Researcher: The target is a putative mutator MutT protein from Peptoniphilus, possibly a single domain of it: MKNYFTLAYIRNLEDKEKFLFLLRNKKKNDINKGKYIGIGGHVEEGESPDQGIDREIFEETGLIVKNKIHCGSVFYRDISGYHETMEVYYVDDYKGVLHECDEGELHWLYPQEFMDLPHWKADEIFLDYVFQGKVFSKMSFLYDKDNLLEVVKE

The starting design is a 74-residue minibinder: QIVRFAIDELNDDDLELLVELVLARAKRKVGSKGLSREERARAIAAEADKILRKHGYPSPMENPRLRKVFDRLQ

Folding the sequences together gives this model.
């Protein structure tokens, strides 16, 4: 499967209503530029999604994951025929100290704060599950640029 | 100093997770093509040191507990 990614939403250990988001603002030609997203990246050759998300979290935040839940798979496509798969995780236990991220700014946010900030519209739908640590299995989204055209759950 | 505190807060299992993450990344970045076994080992150690320092951790040369885990898992 090509274009295979991981994405994680990390719960704050001291304020369990907050989650970690990355404001993508430091890279040129970034489709996510100006938007708040989860922590993640491409699954590499010889790596499972479970291994990939632990690596991405460490690289981007310095955190060492101790417990996570695979919440589901998100199939994302656009009208040009581009498609990707994201394996989505909820993380509620970890060690280490946050460090600066080269790809943007890390922010601990309440869900209601996130909803008022620039983000992908589809995220609102699967995050309703993820913020509760719930499994949703599978969702599919069709975009035309920033416009969410279709949603298919499970 | 901040780094020393962070290492002290990691139990043996957590420290092992850290070292596994660092070694896996270092081995991937170095590869094996065109290098002797000794050259590759030195390159991996150097790359691991860079990764640790980037994340605010000491070199294995500076921290015996970290070095012990590094040597065991390499």
């Amino acid at each position: 499967m090509k274009n295979y990614f991981t994405l994680a939403y990390i719960r704050n250990l001291e304020d369990k209503e907050k989650f970690l988001f990355l404001l993508r603002n430091k890279k040129k030609n970034d489709i996510n530029k100006g938007k708040y997203i989860g922590i993640g990246g491409h699954v590499e050759e010889g790596e499972s999604p479970d291994q990939g998300i632990d690596r991405e979290i460490f690289e981007e935040t310095g955190l060492i994951v101790k417990n996570k839940i695979h919440c589901g798979s998100v199939f994302y496509r656009d009208i040009s025929g581009y498609h990707e798969t994201m394996e989505v995780y909820y993380v509620d236990d970890y060690k280490g100290v946050l460090h600066e991220c080269d790809e943007g700014e890390l922010h601990w946010l309440y869900p209601q704060e996130f909803m008022d900030l620039p983000h992908w519209k589809a995220d609102e739908i699967f995050l309703d599950y993820v913020f509760q640590g719930k499994v949703f299995s599978k969702m599919s989204f069709l975009y035309d640029k920033d416009n969410l055209l279709e949603v298919v759950k499970e | 100093q901040i780094v020393r505190f962070a290492i002290d807060e990691l139990n043996d299992d957590d420290l092992e997770l850290l070292v596994e993450l660092v070694l896996a990344r270092a081995k991937r970045k170095v590869g094996s093509k065109g290098l002797s076994r000794e050259e590759r080992a030195r390159a991996i150690a150097a790359e691991a040191d860079k990764i640790l320092r980037k994340h605010g951790y000491p070199s294995p040369m500076e921290n015996p507990r970290l070095r012990k885990v590094f040597d065991r898992l390499q």

Where do they meet?

Modeller: The binder's first helix lays L17, L18, L21 and V22 over a hydrophobic patch formed by the target's helical F58 and strand residue I64. Around it, binder D14, R25, R28 and K54 form salt bridges, and H55 reaches F58 from the second helix. All structures and outcomes here are a model's predictions, plausible but untested by experiment. Each variant is compared with the reference, the best design so far.

Researcher: What about E9A with L18N? Loop residue E9 has no steady partner, while L18 rests on the target's F58 and I64.

Modeller: Predicted affinity falls sharply, and the model cannot place the binder reliably. A polar amide probably suits that greasy patch poorly, though E9A may contribute.

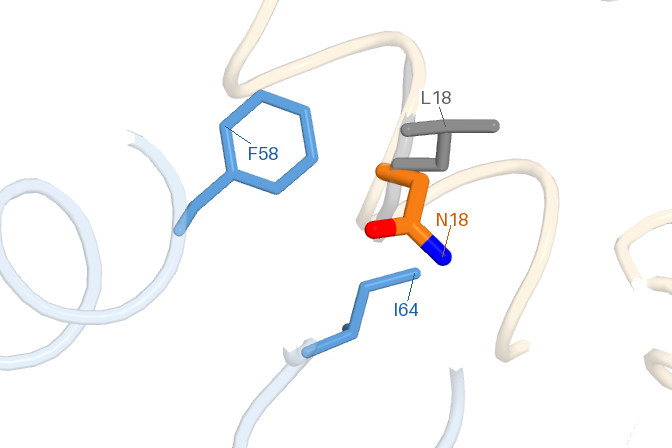
L18N overlaid on the earlier pose by target F58 and I64, with the old side chain gray, the new orange and target residues blue. Here and below, any dashes link polar atoms that lie close in one sampled model; only those that persist from model to model count as bonds in the text.

Researcher: And E9F with Y57D? E9 has no regular contact, and Y57, also in a loop, grazes the target's F58 and I64.

Modeller: That variant is inferior by the score, with an uncertain pose. Aspartate may be unwelcome beside the hydrophobic patch, but the substitutions cannot be separated.

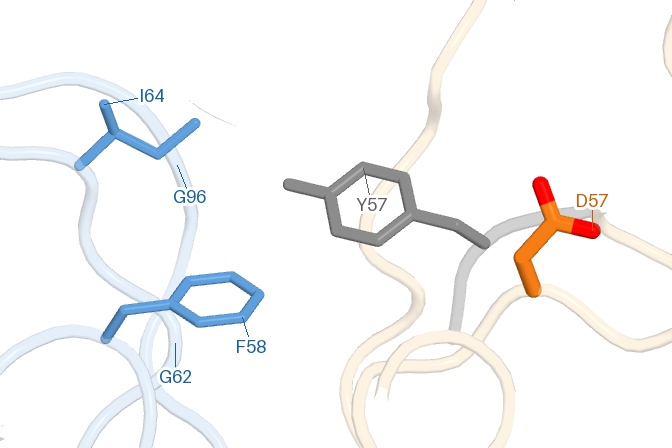
Y57D with target F58, G62, I64 and G96.

Researcher: D14 pairs with the target's K66 and touches K95, and L17 touches I64. What do D14R and L17F do?

Modeller: Predicted affinity drops steeply, and no dependable pose emerges. Arginine would bring positive charge to the target's lysines, and phenylalanine may crowd I64.

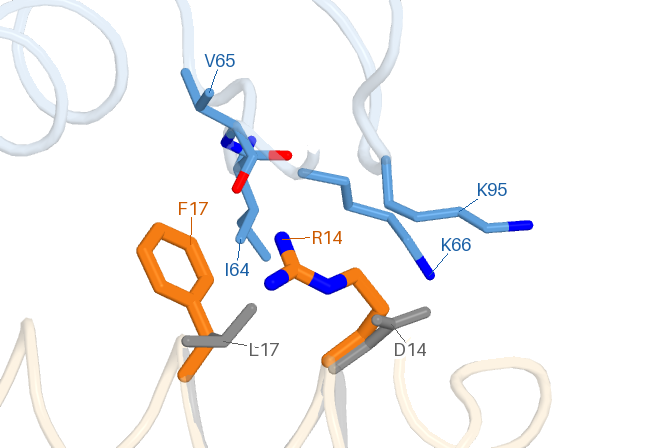
D14R and L17F overlaid on the earlier pose, by target I64, V65, K66 and K95.

Researcher: Further along the first helix, R25 forms a salt bridge with the target's E59, and R28 with E44 and E47, near the like-charged R55. What about R25H with R28N?

Modeller: The score is essentially unchanged, so the reference stays. H25 hydrogen-bonds to E59 and N28 touches E44. Those salt bridges seem replaceable here, perhaps because water competes for such charges.

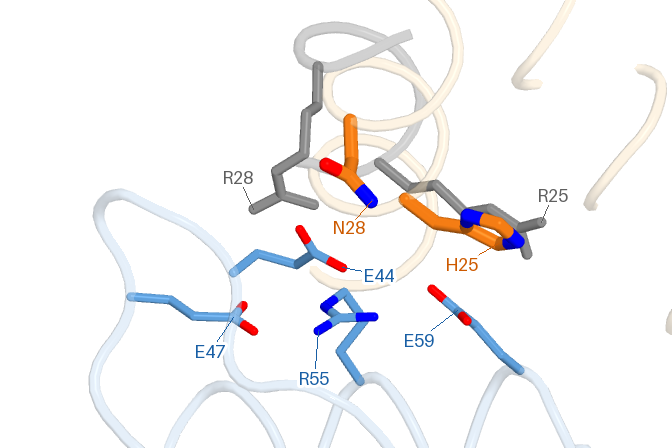
R25H and R28N with target E44, E47, R55 and E59.

Researcher: And D14Y with H55M? D14 meets the target's K66 and K95, while H55 touches F58 and H99 and hydrogen-bonds to the F58 backbone.

Modeller: It is far inferior by the score, and the binder's placement becomes doubtful. Losing the acid beside the lysines could matter, as could losing the ring beside F58.

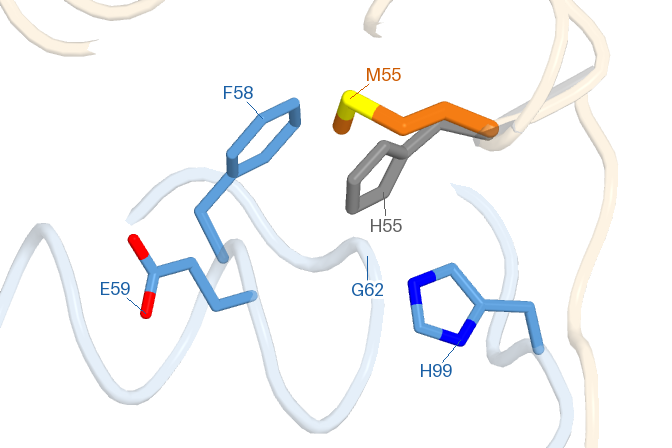
H55M overlaid on the earlier pose, by target F58, E59, G62 and H99.

Researcher: What about R25Y with H55F? R25 pairs with the target's E59, and H55 lies against F58 and H99.

Modeller: Predicted affinity rises greatly, and both substitutions enter the reference. Y25 lies against the target's F58 and E59, and F55 against F58, G62 and H99. Binder I51 also reaches F58, and R28 gains a salt bridge with E59. Enclosing F58 between aromatic rings probably buries more hydrophobic surface, though neither substitution alone can take the credit.

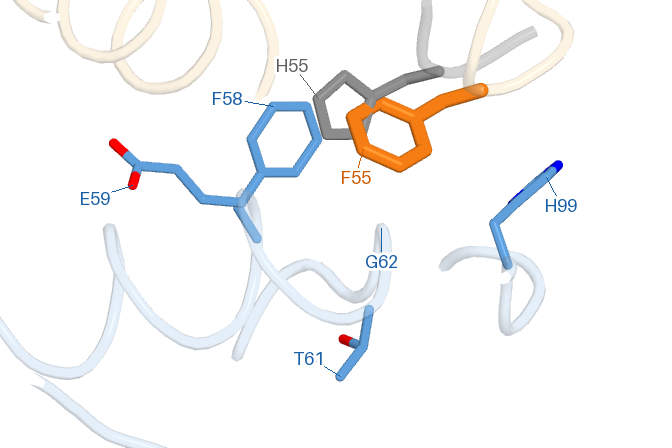
H55F with target F58, E59, T61, G62 and H99.

Researcher: L21 touches the target's D54, F58 and I64, and Y25 covers F58 and E59. How does L21R with Y25R fare?

Modeller: It is much inferior by the score. R21 keeps D54 and F58 but leaves I64, while R25 hydrogen-bonds to the E59 backbone and leaves F58. Charged groups probably cover this patch poorly.

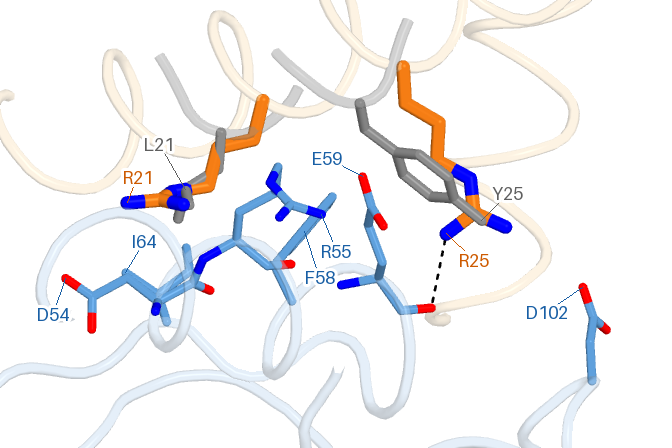
L21R and Y25R with target D54, R55, F58, E59, I64 and D102.

Researcher: And L17R with Y25R, where L17 touches the target's I64 and Y25 touches F58 and E59?

Modeller: Predicted affinity falls. R17 keeps I64 and adds a salt bridge with target D54, while R25 pairs with E59. The added charge pairs apparently fail to repay costs such as uncovering F58.

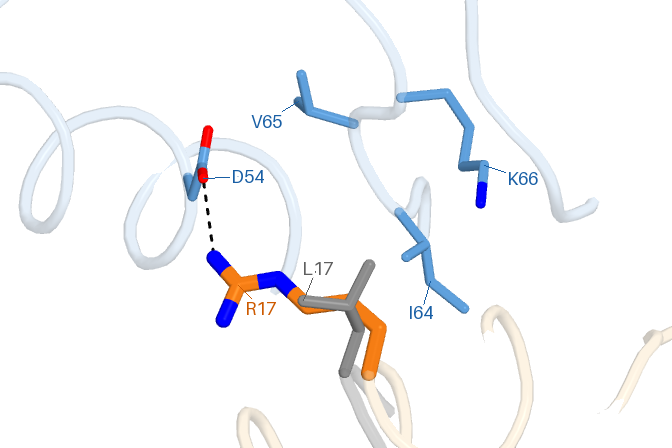
L17R with target D54, I64, V65 and K66.

Researcher: What if those same residues, with the same contacts, change by L17Y and Y25K?

Modeller: The fall in predicted affinity is large. Y17 touches the target's I64 and hydrogen-bonds to D54, but K25 reaches only E59. Lost cover on F58 and extra bulk at position 17 are both plausible causes.

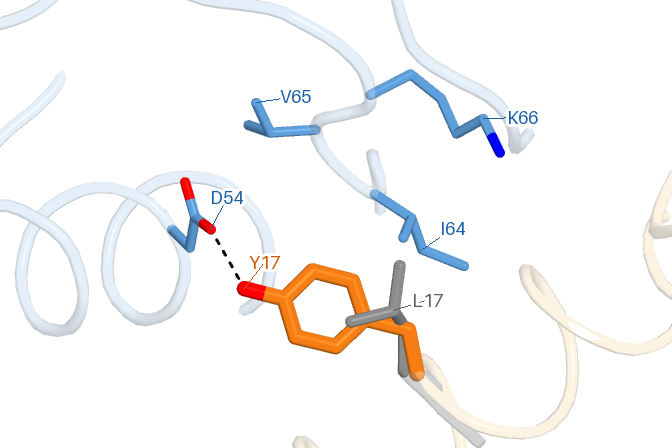
L17Y with target D54, I64, V65 and K66.

Researcher: L18 rests on the target's F58 and I64, and F55 on F58, G62 and H99. What about L18R with F55Y?

Modeller: This variant is far inferior by the score and has no trustworthy pose. Burying a charge at position 18 is probably costly, and the added hydroxyl at 55 may also fit badly.

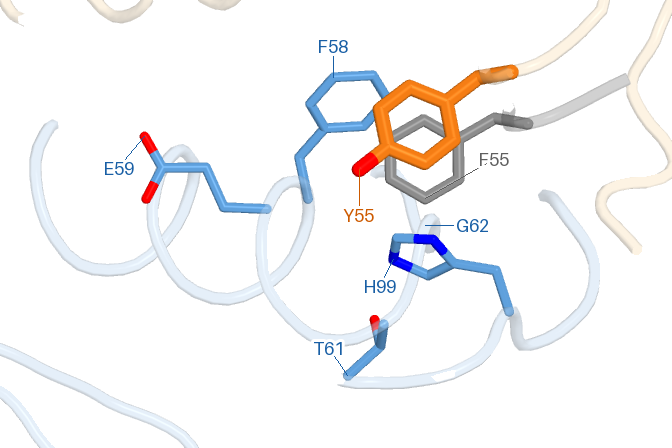
F55Y with target F58, E59, T61, G62 and H99.

Researcher: What about A6Q with S59P? Both are binder loop positions without steady target contacts.

Modeller: The pair is superior by the score and joins the reference. Q6 touches the target's V97, while P59 has no regular partner. Proline may stiffen its loop, but the contacts do not settle which substitution helps.

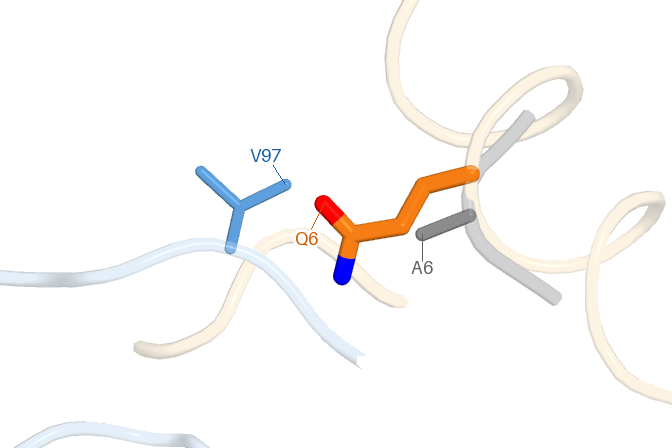
A6Q with target V97.

Researcher: R28 now pairs with the target's E44 and E59, close to R55, and loop residue M61 has no lasting contact. What do R28Y and M61S do?

Modeller: Predicted affinity falls a long way. Y28 touches E44 without the salt bridges, S61 finds no partner, and binder L10 leaves target K95. Lost charge pairing may matter, but an earlier variant tolerated N28, so tyrosine's bulk or an effect of M61S on the fold could be responsible.

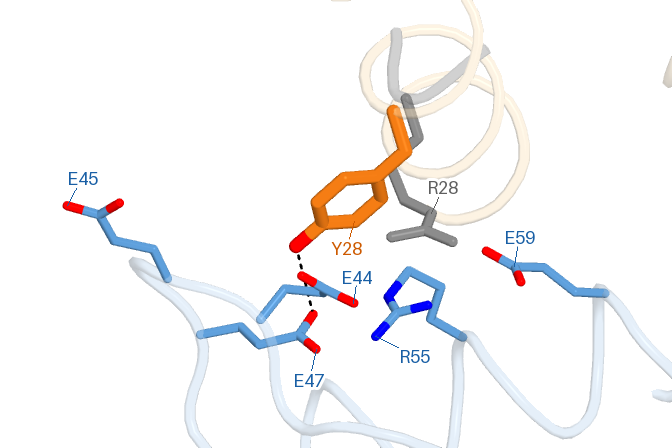
R28Y with target E44, E45, E47, R55 and E59.

Researcher: And Y25R with R28H? Y25 covers the target's F58 and E59, and R28 pairs with E44 and E59.

Modeller: It is inferior by the score. R25 takes over the salt bridge to E59 and H28 hydrogen-bonds to E44. Both acids keep partners, which suggests that the missing ring against F58 matters.

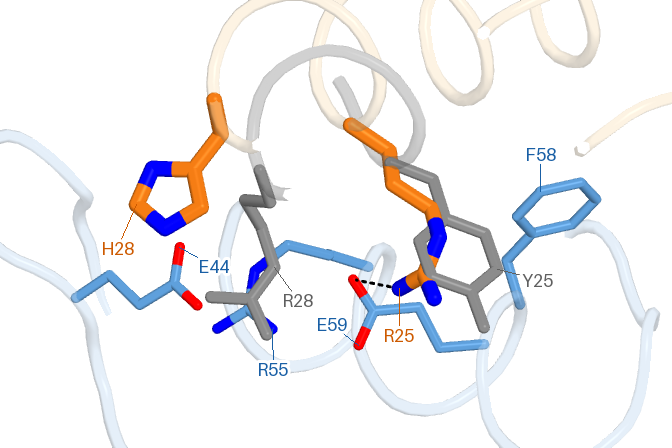
Y25R and R28H with target E44, R55, F58 and E59.

Researcher: What about E9A with Y25R? E9 now brushes the target's K95, and Y25 still meets F58 and E59.

Modeller: Predicted affinity falls markedly. A9 has no steady contact, and R25 again pairs with E59 but misses F58. Removing an acid near K95 may add to the cost, though that faint contact explains little.

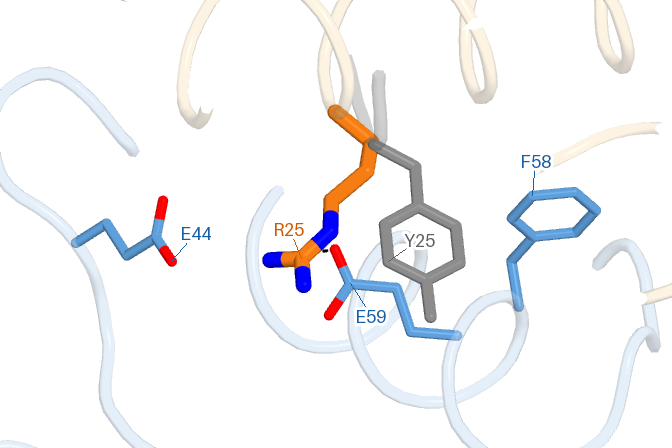
Y25R with target E44, F58 and E59.

Researcher: And R28Y with F55Q? R28 pairs with the target's E44 and E59, and F55 touches F58, G62 and H99.

Modeller: The variant is far inferior by the score. Y28 shifts to the target's G46, E47 and Q51, while Q55 hydrogen-bonds to H99 and the backbone of F58 and E59. Binder I51 leaves F58, L21 leaves I64, and K54 loses its salt bridge with D102. The new hydrogen bonds seem a poor trade for that packing and charge pairing.

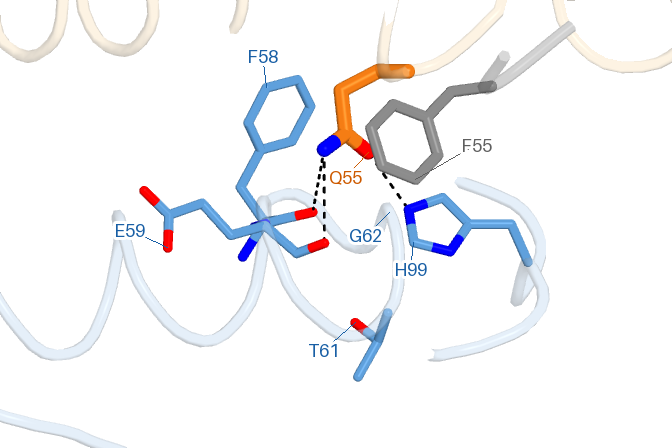
F55Q with target F58, E59, T61, G62 and H99.

Researcher: What does L21V do alone? L21 currently touches the target's F58 and I64.

Modeller: Predicted affinity rises, and V21 is carried into the reference. It meets the target's D54, R55 and F58, and binder A24 now reaches R55, although R28 loses its salt bridge with E44. The shorter hydrophobic side chain may let the helices settle closer.

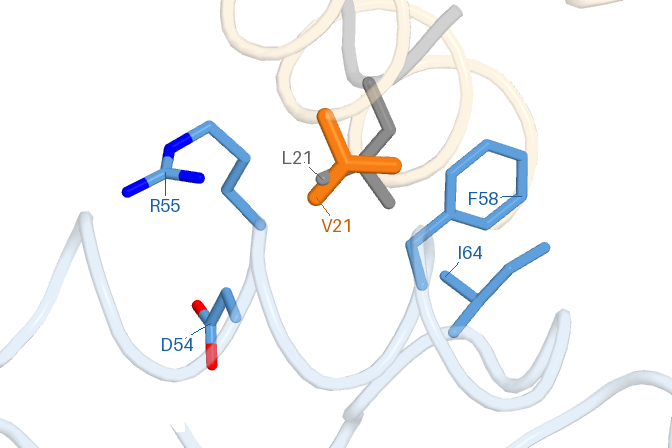
L21V with target D54, R55, F58 and I64.

Researcher: And L17W alone, replacing the leucine that touches the target's I64?

Modeller: It is far inferior by the score. W17 spreads over the target's D54, F58 and I64, but binder L18 loses I64, V21 loses D54 and D14 loses K95. The large ring appears to displace its neighbours, consistent with the other variants enlarging this position.

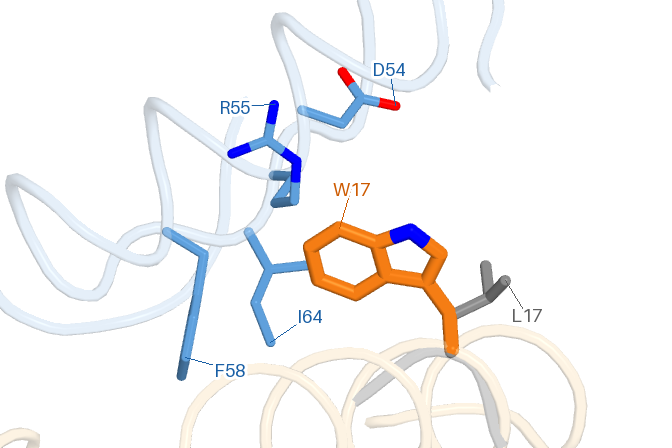
L17W, with the old binder overlaid on the new pose, by target D54, R55, F58 and I64.

Researcher: Loop residue I2 skims the target's H99, and F55 meets F58, G62 and H99. What about I2Y with F55H?

Modeller: Predicted affinity falls. Y2 has no steady partner, and H55 keeps F58 and hydrogen-bonds to H99 but loses G62. Phenylalanine probably fills this spot better, though I2Y may share the cost.

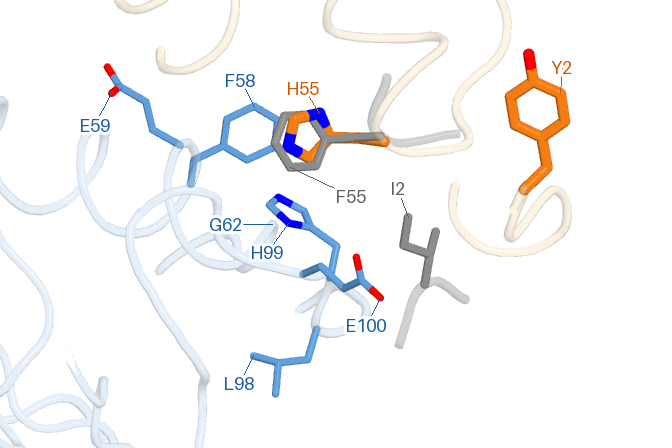
I2Y and F55H with target F58, E59, G62, L98, H99 and E100.

Researcher: And V3A with D14F? V3, in a loop, touches the target's V97, while D14 pairs with K66 and touches K95.

Modeller: That is much inferior by the score. A3 leaves V97 and only grazes the target's L98 and H99, while F14 meets K95 and G96 with no salt bridge. Binder L10 also loses K95, and L18 loses I64. Both the missing acid and the reduced packing are likely contributors.

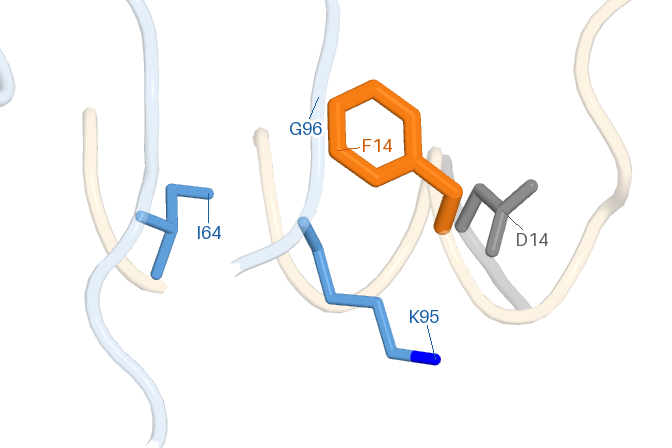
D14F, with the old binder overlaid on the new pose, by target I64, K95 and G96.

Researcher: Which design is best overall?

Modeller: The one carrying A6Q, L21V, R25Y, H55F and S59P, which is far superior to the start by the score and has a confidently predicted interface: QIVRFQIDELNDDDLELLVEVVLAYAKRKVGSKGLSREERARAIAAEADKILRKFGYPPPMENPRLRKVFDRLQ

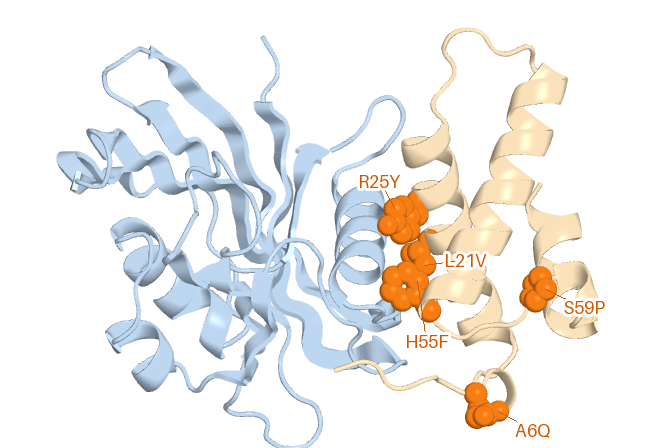
The final complex, with the target pale blue, the binder pale orange and side chains differing from the start as orange spheres.

Researcher: What does this target want from a binder?

Modeller: The predictions favor a close hydrophobic enclosure of the target's F58, made by binder L18, V21, V22, Y25, I51 and F55, with L17 and L18 covering I64. That means aromatic rings at 25 and 55, leucines at 17 and 18, and a compact valine at 21. At the edges, they favor an acid at 14 facing the target's K66 and, less certainly, arginine at 28 facing E59. Binder V3, F5 and L10 add contacts along the target's K95 to V97.

They disfavor extra bulk at 17, polar or charged groups at 18, arginine at 21, and trading the rings around F58 for salt bridges or hydrogen bonds. Only the preferences for valine at 21 and against tryptophan at 17 come from single substitutions, and the rest are inferred from pairs.